Q: A tryptophan stands out on the helical surface of this target, a tetratricopeptide repeat protein from Bacteroidales. The binder is a nanobody, and both chains are numbered sequentially, not by an antibody scheme.

Target: MEQLNTIKELINQGSVEGAIQRLDQMLQTDFPGKDEAYYLRGNAYRKLGNWQQALNNYRYAIDLNPESPAQQAHQMVMDILNFFNKDMYNQ

Starting nanobody: QVQLQESGGGLVQPGGSLRLSCAASGLNFSIALMGWFRQAPGKEREFVAMILGSDGITDYADSVKGRFTISRDNGKNTVYLQMDSLKPEDTAVYYCAAQDLDDDGDSVRIKENSWGQGTQVTVSS

Predicted complex (target, then binder):
């Protein structure tokens, strides 16, 4: 729990690659909160602009916990992508 | 302040090729969504192609698949549209578009949507 909060702060502060490295190591073990670790790794990849990995990690989190905040995060990414294709021209 | 500058339009014969360029500034090029739209006389502006962030995933309108290729050069903050096998139906003003994003780690949102001035592409015998 404290380790995940530290990782969340790293992502928010822009130390995204370091956050991913820590999450990669954690996710090779069994621990309570793997869904939150995948959610945070999704947020980190999103901040890097790696949309495919962001969505992949959100799906991993959702598979472990259907009530994960990754549900909303995944939908928000899809909404942004759909807006560009379907609504940009209305400006 | 986002600025988009298109270039590369012109007159070409059917079956010919053109390459459009869009130089971008004032946005986070690594995360931004960029693409091309076009508008023919008397018609609505329509989607042509987009390229996603730093991972470079692309999407195309059905009418241009296999003929047009979008790409990006992150070192030059520039997006390209290679247009091959051009048809008279491709005649339009082509607009570069950008969706700059703001991501604070907790959430992502659209910061600004921007359009270039447009570049004319004419495909005629």
């Amino acid at each position: 729990m404290e380790q995940l909060n530290t990782i969340k702060e790293l992502i928010n502060q822009g130390s995204v690659e370091g956050a991913i490295q820590r999450l990669d190591q954690m996710l090779q073990t069994d621990f309570p909160g793997k869904d939150e670790a995948y959610y945070l790794r999704g947020n980190a990849y999103r901040k890097l602009g790696n949309w495919q990995q962001a969505l992949n990690n959100y799906r991993y989190a959702i598979d472990l916990n259907p009530e994960s905040p990754a549900q909303q995060a995944h939908q928000m990414v899809m909404d942004i992508l759909n807006f560009f294709n379907k609504d940009m021209y209305n400006q | 302040q986002v600025q988009l500058q298109e270039s590369g339009g012109g007159l070409v014969q059917p079956g010919g090729s053109l390459r459009l360029s869009c130089a971008a500034s004032g946005l986070n090029f690594s995360i931004a969504l960029m693409g091309w739209f076009r508008q023919a006389p008397g018609k609505e502006r329509e989607f042509v192609a987009m390229i996603l962030g730093s991972d470079g995933i692309t999407d195309y309108a059905d009418s241009v698949k296999g003929r047009f290729t979008i790409s990006r050069d992150n070192g030059k903050n520039t997006v390209y549209l290679q247009m091959d096998s051009l048809k008279p139906e491709d005649t339009a003003v082509y607009y570069c578009a950008a969706q700059d994003l703001d991501d604070d780690g907790d959430s992502v949102r659209i910061k600004e949507n921007s359009w270039g001035q447009g570049t004319q592409v004419t495909v005629s015998s």

What kind of evidence is there?

A: Structures and outcomes alike are computed, and no binding is measured. Each step mutates the running best and is compared with it.

Q: Can I make L101G+V108I+I110L without losing predicted binding?

A: No, it likely drops sharply. In the starting CDR3, Leu101 lies against target Trp51 and Ile80, Val108 against target Arg46, Met76 and Ile80, and Ile110 against target Phe83. The variant cannot be placed reliably. Glycine removes a hydrophobic side chain entirely, a plausible cost, though the other mutations may contribute.

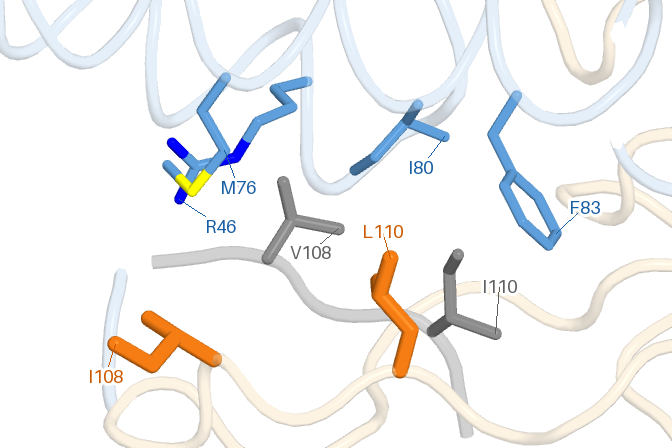
V108I and I110L are overlaid on the earlier pose near target Met76, Ile80 and Phe83, with old side chains gray, new ones orange and target residues blue. These views use one predicted model apiece and draw its polar contacts as dashes; a bond that most other predictions lack is treated as absent in the text.

Q: Compared with the running best, does L101F+N113Q improve predicted binding?

A: No, it declines, and the pose becomes uncertain. Phenylalanine may be too bulky for the place Leu101 fills beside target Trp51. Glutamine also lengthens CDR3's Asn113, which touches target Met88 and Gln91, so the cause is unresolved.

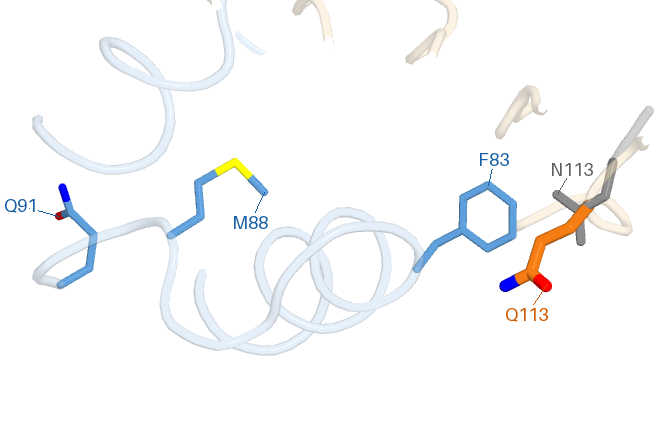
N113Q is shown with target Phe83, Met88 and Gln91.

Q: Does L101I+V108N sacrifice predicted binding strength?

A: Yes, a great deal, and no dependable pose emerges. Isoleucine branches closer to the backbone than leucine, while asparagine puts a polar amide where Val108 meets target Met76 and Ile80. Either could spoil this hydrophobic patch.

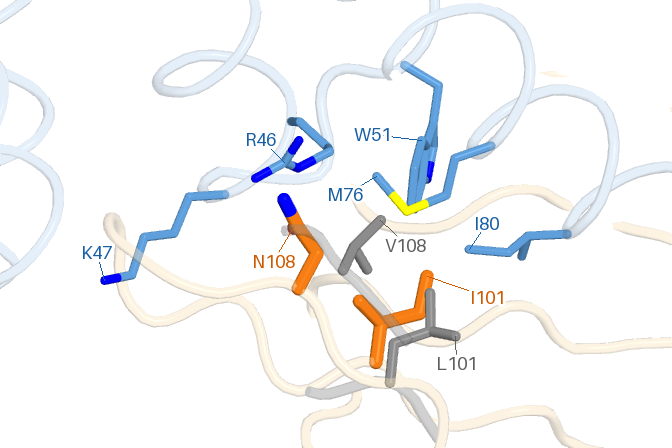
L101I and V108N are overlaid on the earlier pose near target Arg46, Trp51 and Ile80.

Q: Tell me whether S54G+G105P gains or loses predicted affinity.

A: It loses heavily, and its placement is unclear. Ser54 in CDR2 hydrogen-bonds to the backbone of target Gly49, and the backbone of Gly105 in CDR3 bonds to target Arg46. Glycine removes the serine hydroxyl, and proline restricts the backbone and lacks an amide hydrogen, so both contacts may suffer.

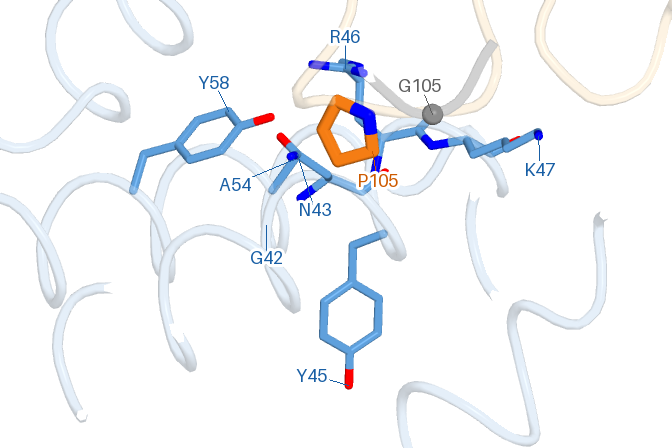
G105P is overlaid on the earlier pose near target Asn43, Arg46 and Lys47.

Q: Can I make D103Y+D106Q+N113H and expect binding to hold?

A: No, expect a steep fall, with no trustworthy pose. In CDR3, Asp103 forms a salt bridge with target Arg46, and Asp106 with target Lys8. Neutral replacements cannot keep those charge pairs, although histidine at 113 clouds the attribution.

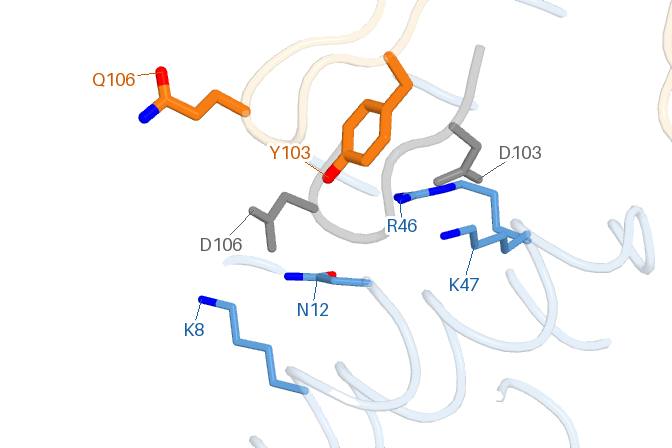
D103Y and D106Q are overlaid on the earlier pose near target Lys8, Arg46 and Lys47.

Q: Against the running best, does S30R+Q99V+D106S improve predicted binding?

A: Yes, it improves, and this becomes the running best. In CDR1, Arg30 rests on target Leu48, which serine only grazed. In CDR3, Gln99 touched target Phe84, whereas Val99 also reaches Phe83 and Met88, a nonpolar group that plausibly suits valine. Binder Ile31 gains a backbone hydrogen bond to target Trp51. Ser106 gives up the salt bridge to target Lys8, so that pair appears dispensable here.

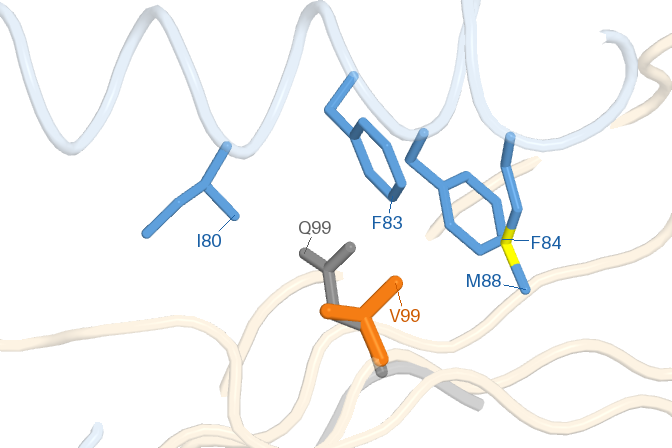
Q99V is shown with target Phe83, Phe84 and Met88.

Q: Does M34V+A97S cost any predicted strength?

A: No, strength improves, and both mutations carry forward. Position 34 in CDR1 still only brushes target Phe84, and Ser97 at the base of CDR3 sits against that ring as alanine did. Binder Leu33 even loses touch with target Leu81. The contacts do not explain the gain.

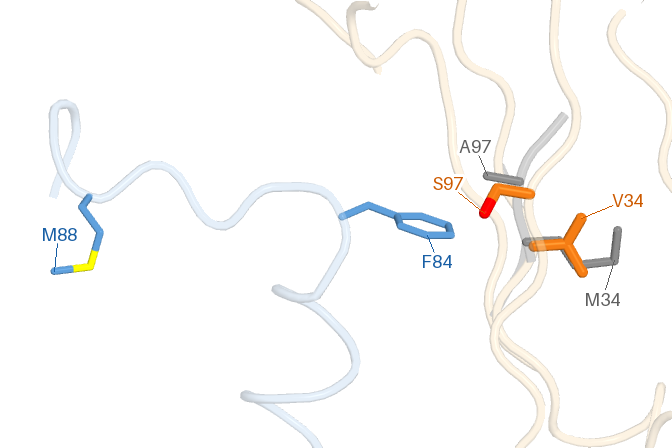
M34V and A97S are shown with target Phe84 and Met88.

Q: Does R30H+D55Q+I110V gain or lose predicted affinity?

A: Neither; it is about level, so the running best stays. His30 keeps target Leu48 and adds a hydrogen bond to the backbone of Lys47. In CDR2, Gln55 keeps target Asn50 but loses aspartate's bonds to the backbone of Gly49, Trp51 and Gln52. Val110 still meets target Phe83. Gains and losses may cancel.

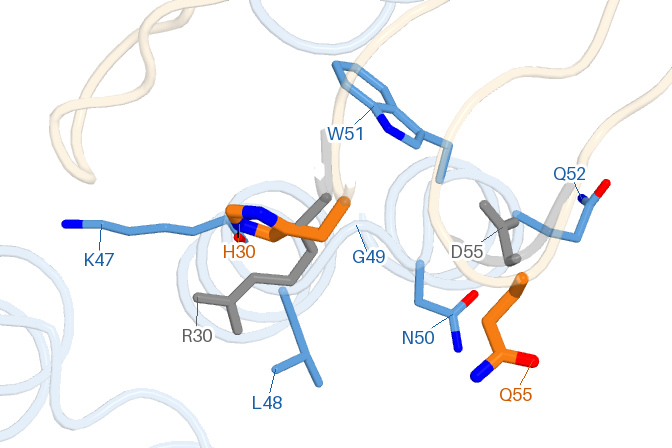
R30H and D55Q are shown with the target stretch from Lys47 to Gln52.

Q: Can I introduce L52I+S97N without a predicted loss?

A: No, binding likely falls a long way. Leu52 in CDR2 spans target Trp51, Ile80 and Leu81, but isoleucine misses Ile80. The larger Asn97 leaves target Phe84 for Met88. Either shift could loosen the hydrophobic center of the interface.

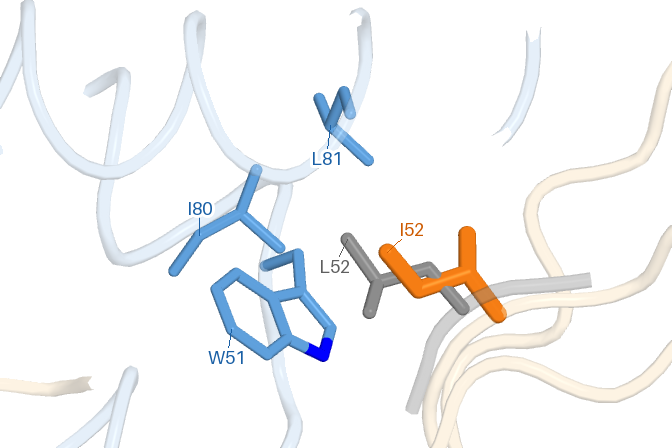
L52I is shown with target Trp51, Ile80 and Leu81.

Q: Next to the running best, is V34A+S97V predicted to bind better?

A: No, far worse. Ala34 still skims target Phe84, and Val97 still contacts it. Elsewhere, binder Arg30 loses target Leu48, and binder Ile31 loses target Lys47 and Gly49. This suggests an indirect effect on how CDR1 sits.

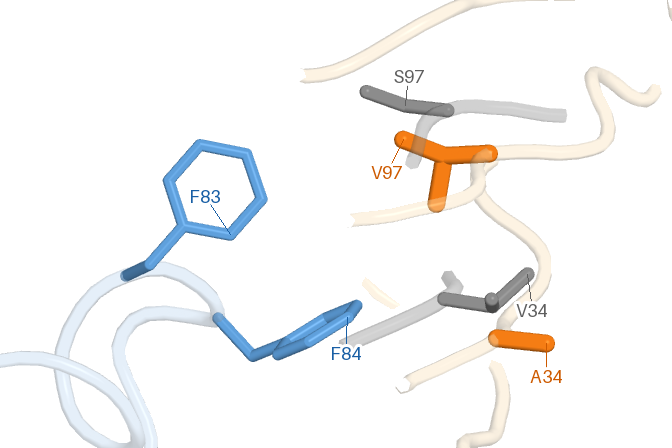
V34A and S97V are shown with target Phe83 and Phe84.

Q: Does L52I+D104Q+S107E give up predicted strength?

A: Yes, by a wide margin. Ile52 again misses target Ile80. In CDR3, Gln104 loses aspartate's faint contact with target Asn12 and Lys47, and Glu107 only grazes target Arg46 and Met76. A repeated loss with different partners casts suspicion on L52I without isolating it.

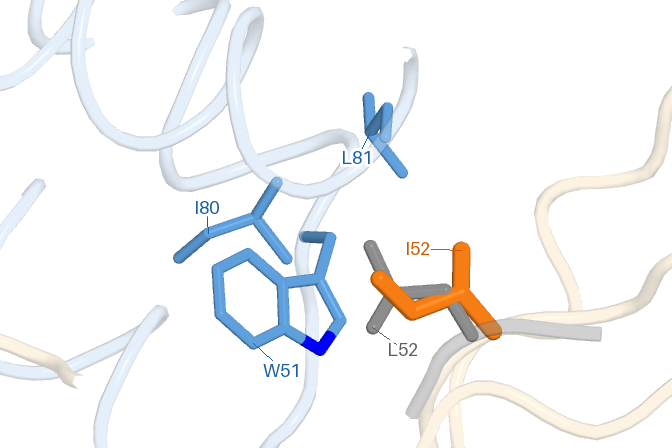
L52I is shown beside target Trp51, Ile80 and Leu81.

Q: Tell me which way predicted affinity moves with S54G+V99A.

A: It falls sharply. Gly54 keeps the backbone-to-backbone bond with target Gly49 but loses serine's other bonds to Leu48 and Gly49. Ala99 hardly reaches target Phe84 and loses Phe83, probably because a methyl group is too short. Binder Ile31 also loses its bond to target Trp51.

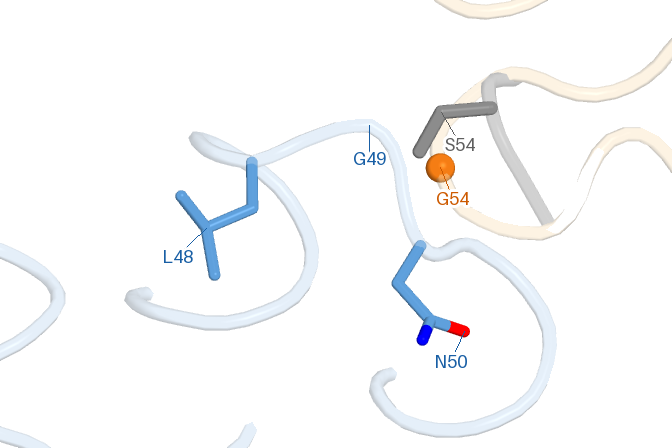
S54G is shown with target Leu48, Gly49 and Asn50.

Q: Can I use I57P+G105Y and expect to keep binding?

A: No, a large drop is predicted, and the pose is unresolved. Ile57 in CDR2 covers target Trp51, Gln52 and Leu81, and proline could distort that strand. Gly105 lies close to target Asn43, Arg46 and Lys47, where a tyrosine ring may not fit.

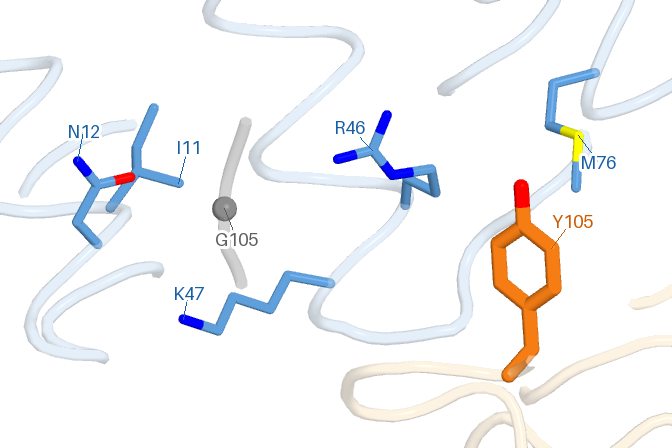
G105Y is overlaid on the earlier pose near target Asn12, Arg46 and Lys47.

Q: Compared with the running best, does L33T+I57V raise predicted binding?

A: No, it declines steeply, leaving no reliable pose. Threonine is shorter and more polar than Leu33, which lies on target Phe84, and valine trims Ile57 beside target Trp51 and Leu81. Both plausibly reduce hydrophobic coverage.

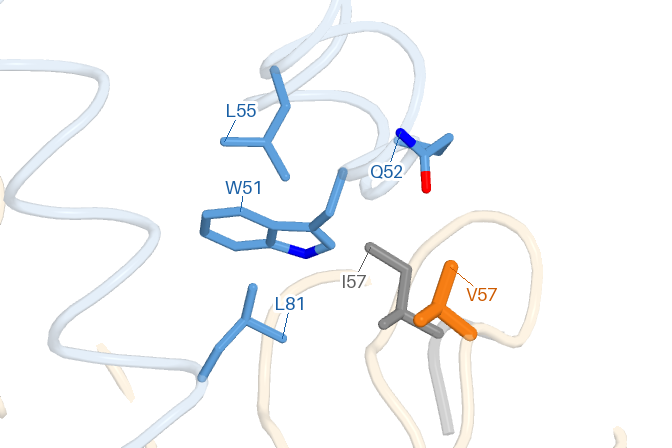
I57V is overlaid on the earlier pose near target Trp51, Gln52 and Leu81.

Q: Does S54R+N113Q sacrifice predicted strength?

A: No, strength improves, making this the running best. Arg54 keeps the backbone-to-backbone bond with target Gly49 and lies against that residue, perhaps making up for serine's lost bonds. Gln113 touches target Phe83 more lightly than asparagine did, while binder Leu33 gains contact with it. N113Q also appeared in a losing pair, and neither mutation can take the credit alone.

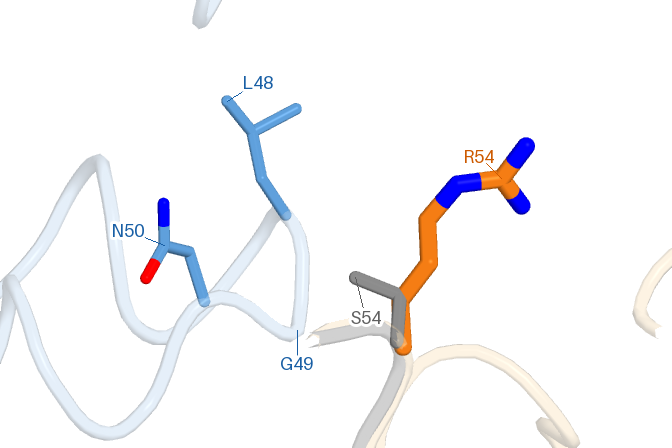
S54R is shown with target Leu48, Gly49 and Asn50.

Q: Does R30K+L52D gain or lose predicted affinity?

A: It loses a great deal and cannot be positioned with confidence. Aspartate would put a charge where Leu52 meets target Trp51, Ile80 and Leu81, the likelier problem. Lysine may also disturb Arg30's contact with target Leu48 and its bond to the backbone of Lys47.

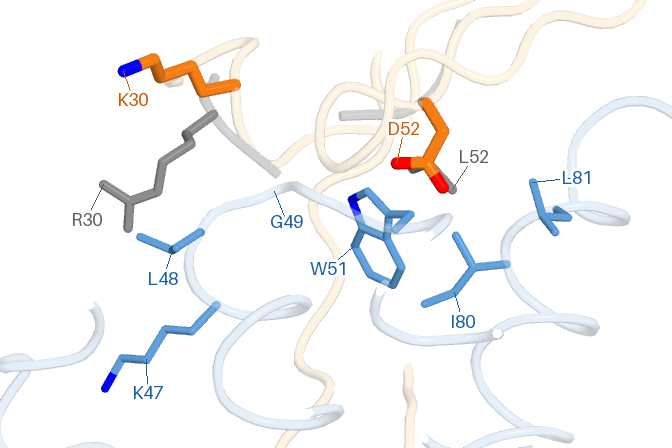
R30K and L52D are overlaid on the earlier pose near target Leu48, Trp51 and Ile80.

Q: Which design is best overall?

A: The one carrying S30R+M34V+S54R+A97S+Q99V+D106S+N113Q. It is predicted to bind far better than the start, with a confidently modelled interface.

Final nanobody: QVQLQESGGGLVQPGGSLRLSCAASGLNFRIALVGWFRQAPGKEREFVAMILGRDGITDYADSVKGRFTISRDNGKNTVYLQMDSLKPEDTAVYYCSAVDLDDDGSSVRIKEQSWGQGTQVTVSS

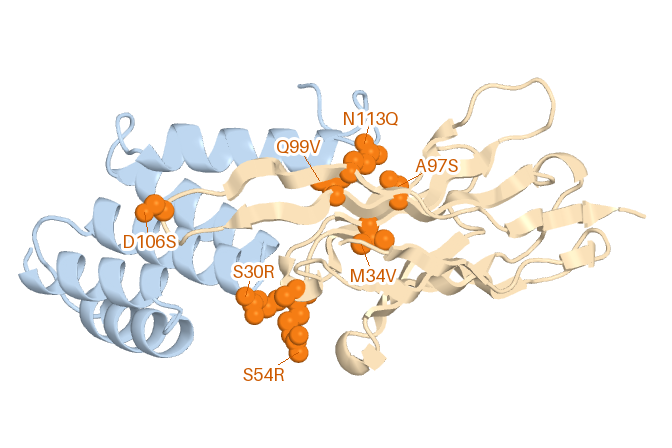
The final complex has the target pale blue, the binder pale orange and side chains that differ from the start as orange spheres.

Q: What does this target want from a binder?

A: The predictions favor hydrophobic side chains of the right shape. Binder Ile31, Leu52, Ile57, Leu101 and Val108 cover the target patch of Trp51, Ile80 and Leu81. Binder Leu33, Val99 and Ile110, with framework Phe37 and Phe47, cover the neighboring Phe83 and Phe84.

Around that core, they favor hydrogen bonds to the target backbone from Lys47 to Gln52, supplied by binder Arg30, Ile31, Arg54 and Asp55, and an aspartate at binder 103 facing target Arg46. Valine at binder 34 and serine at 97 are favored together, for unclear reasons.

The predictions argue against shrinking the hydrophobic core residues or making them polar, replacing binder Leu52 or Leu101, putting glycine at 54, and putting proline or a bulky ring at 105. Every step combines mutations, so these preferences at single positions remain inferences.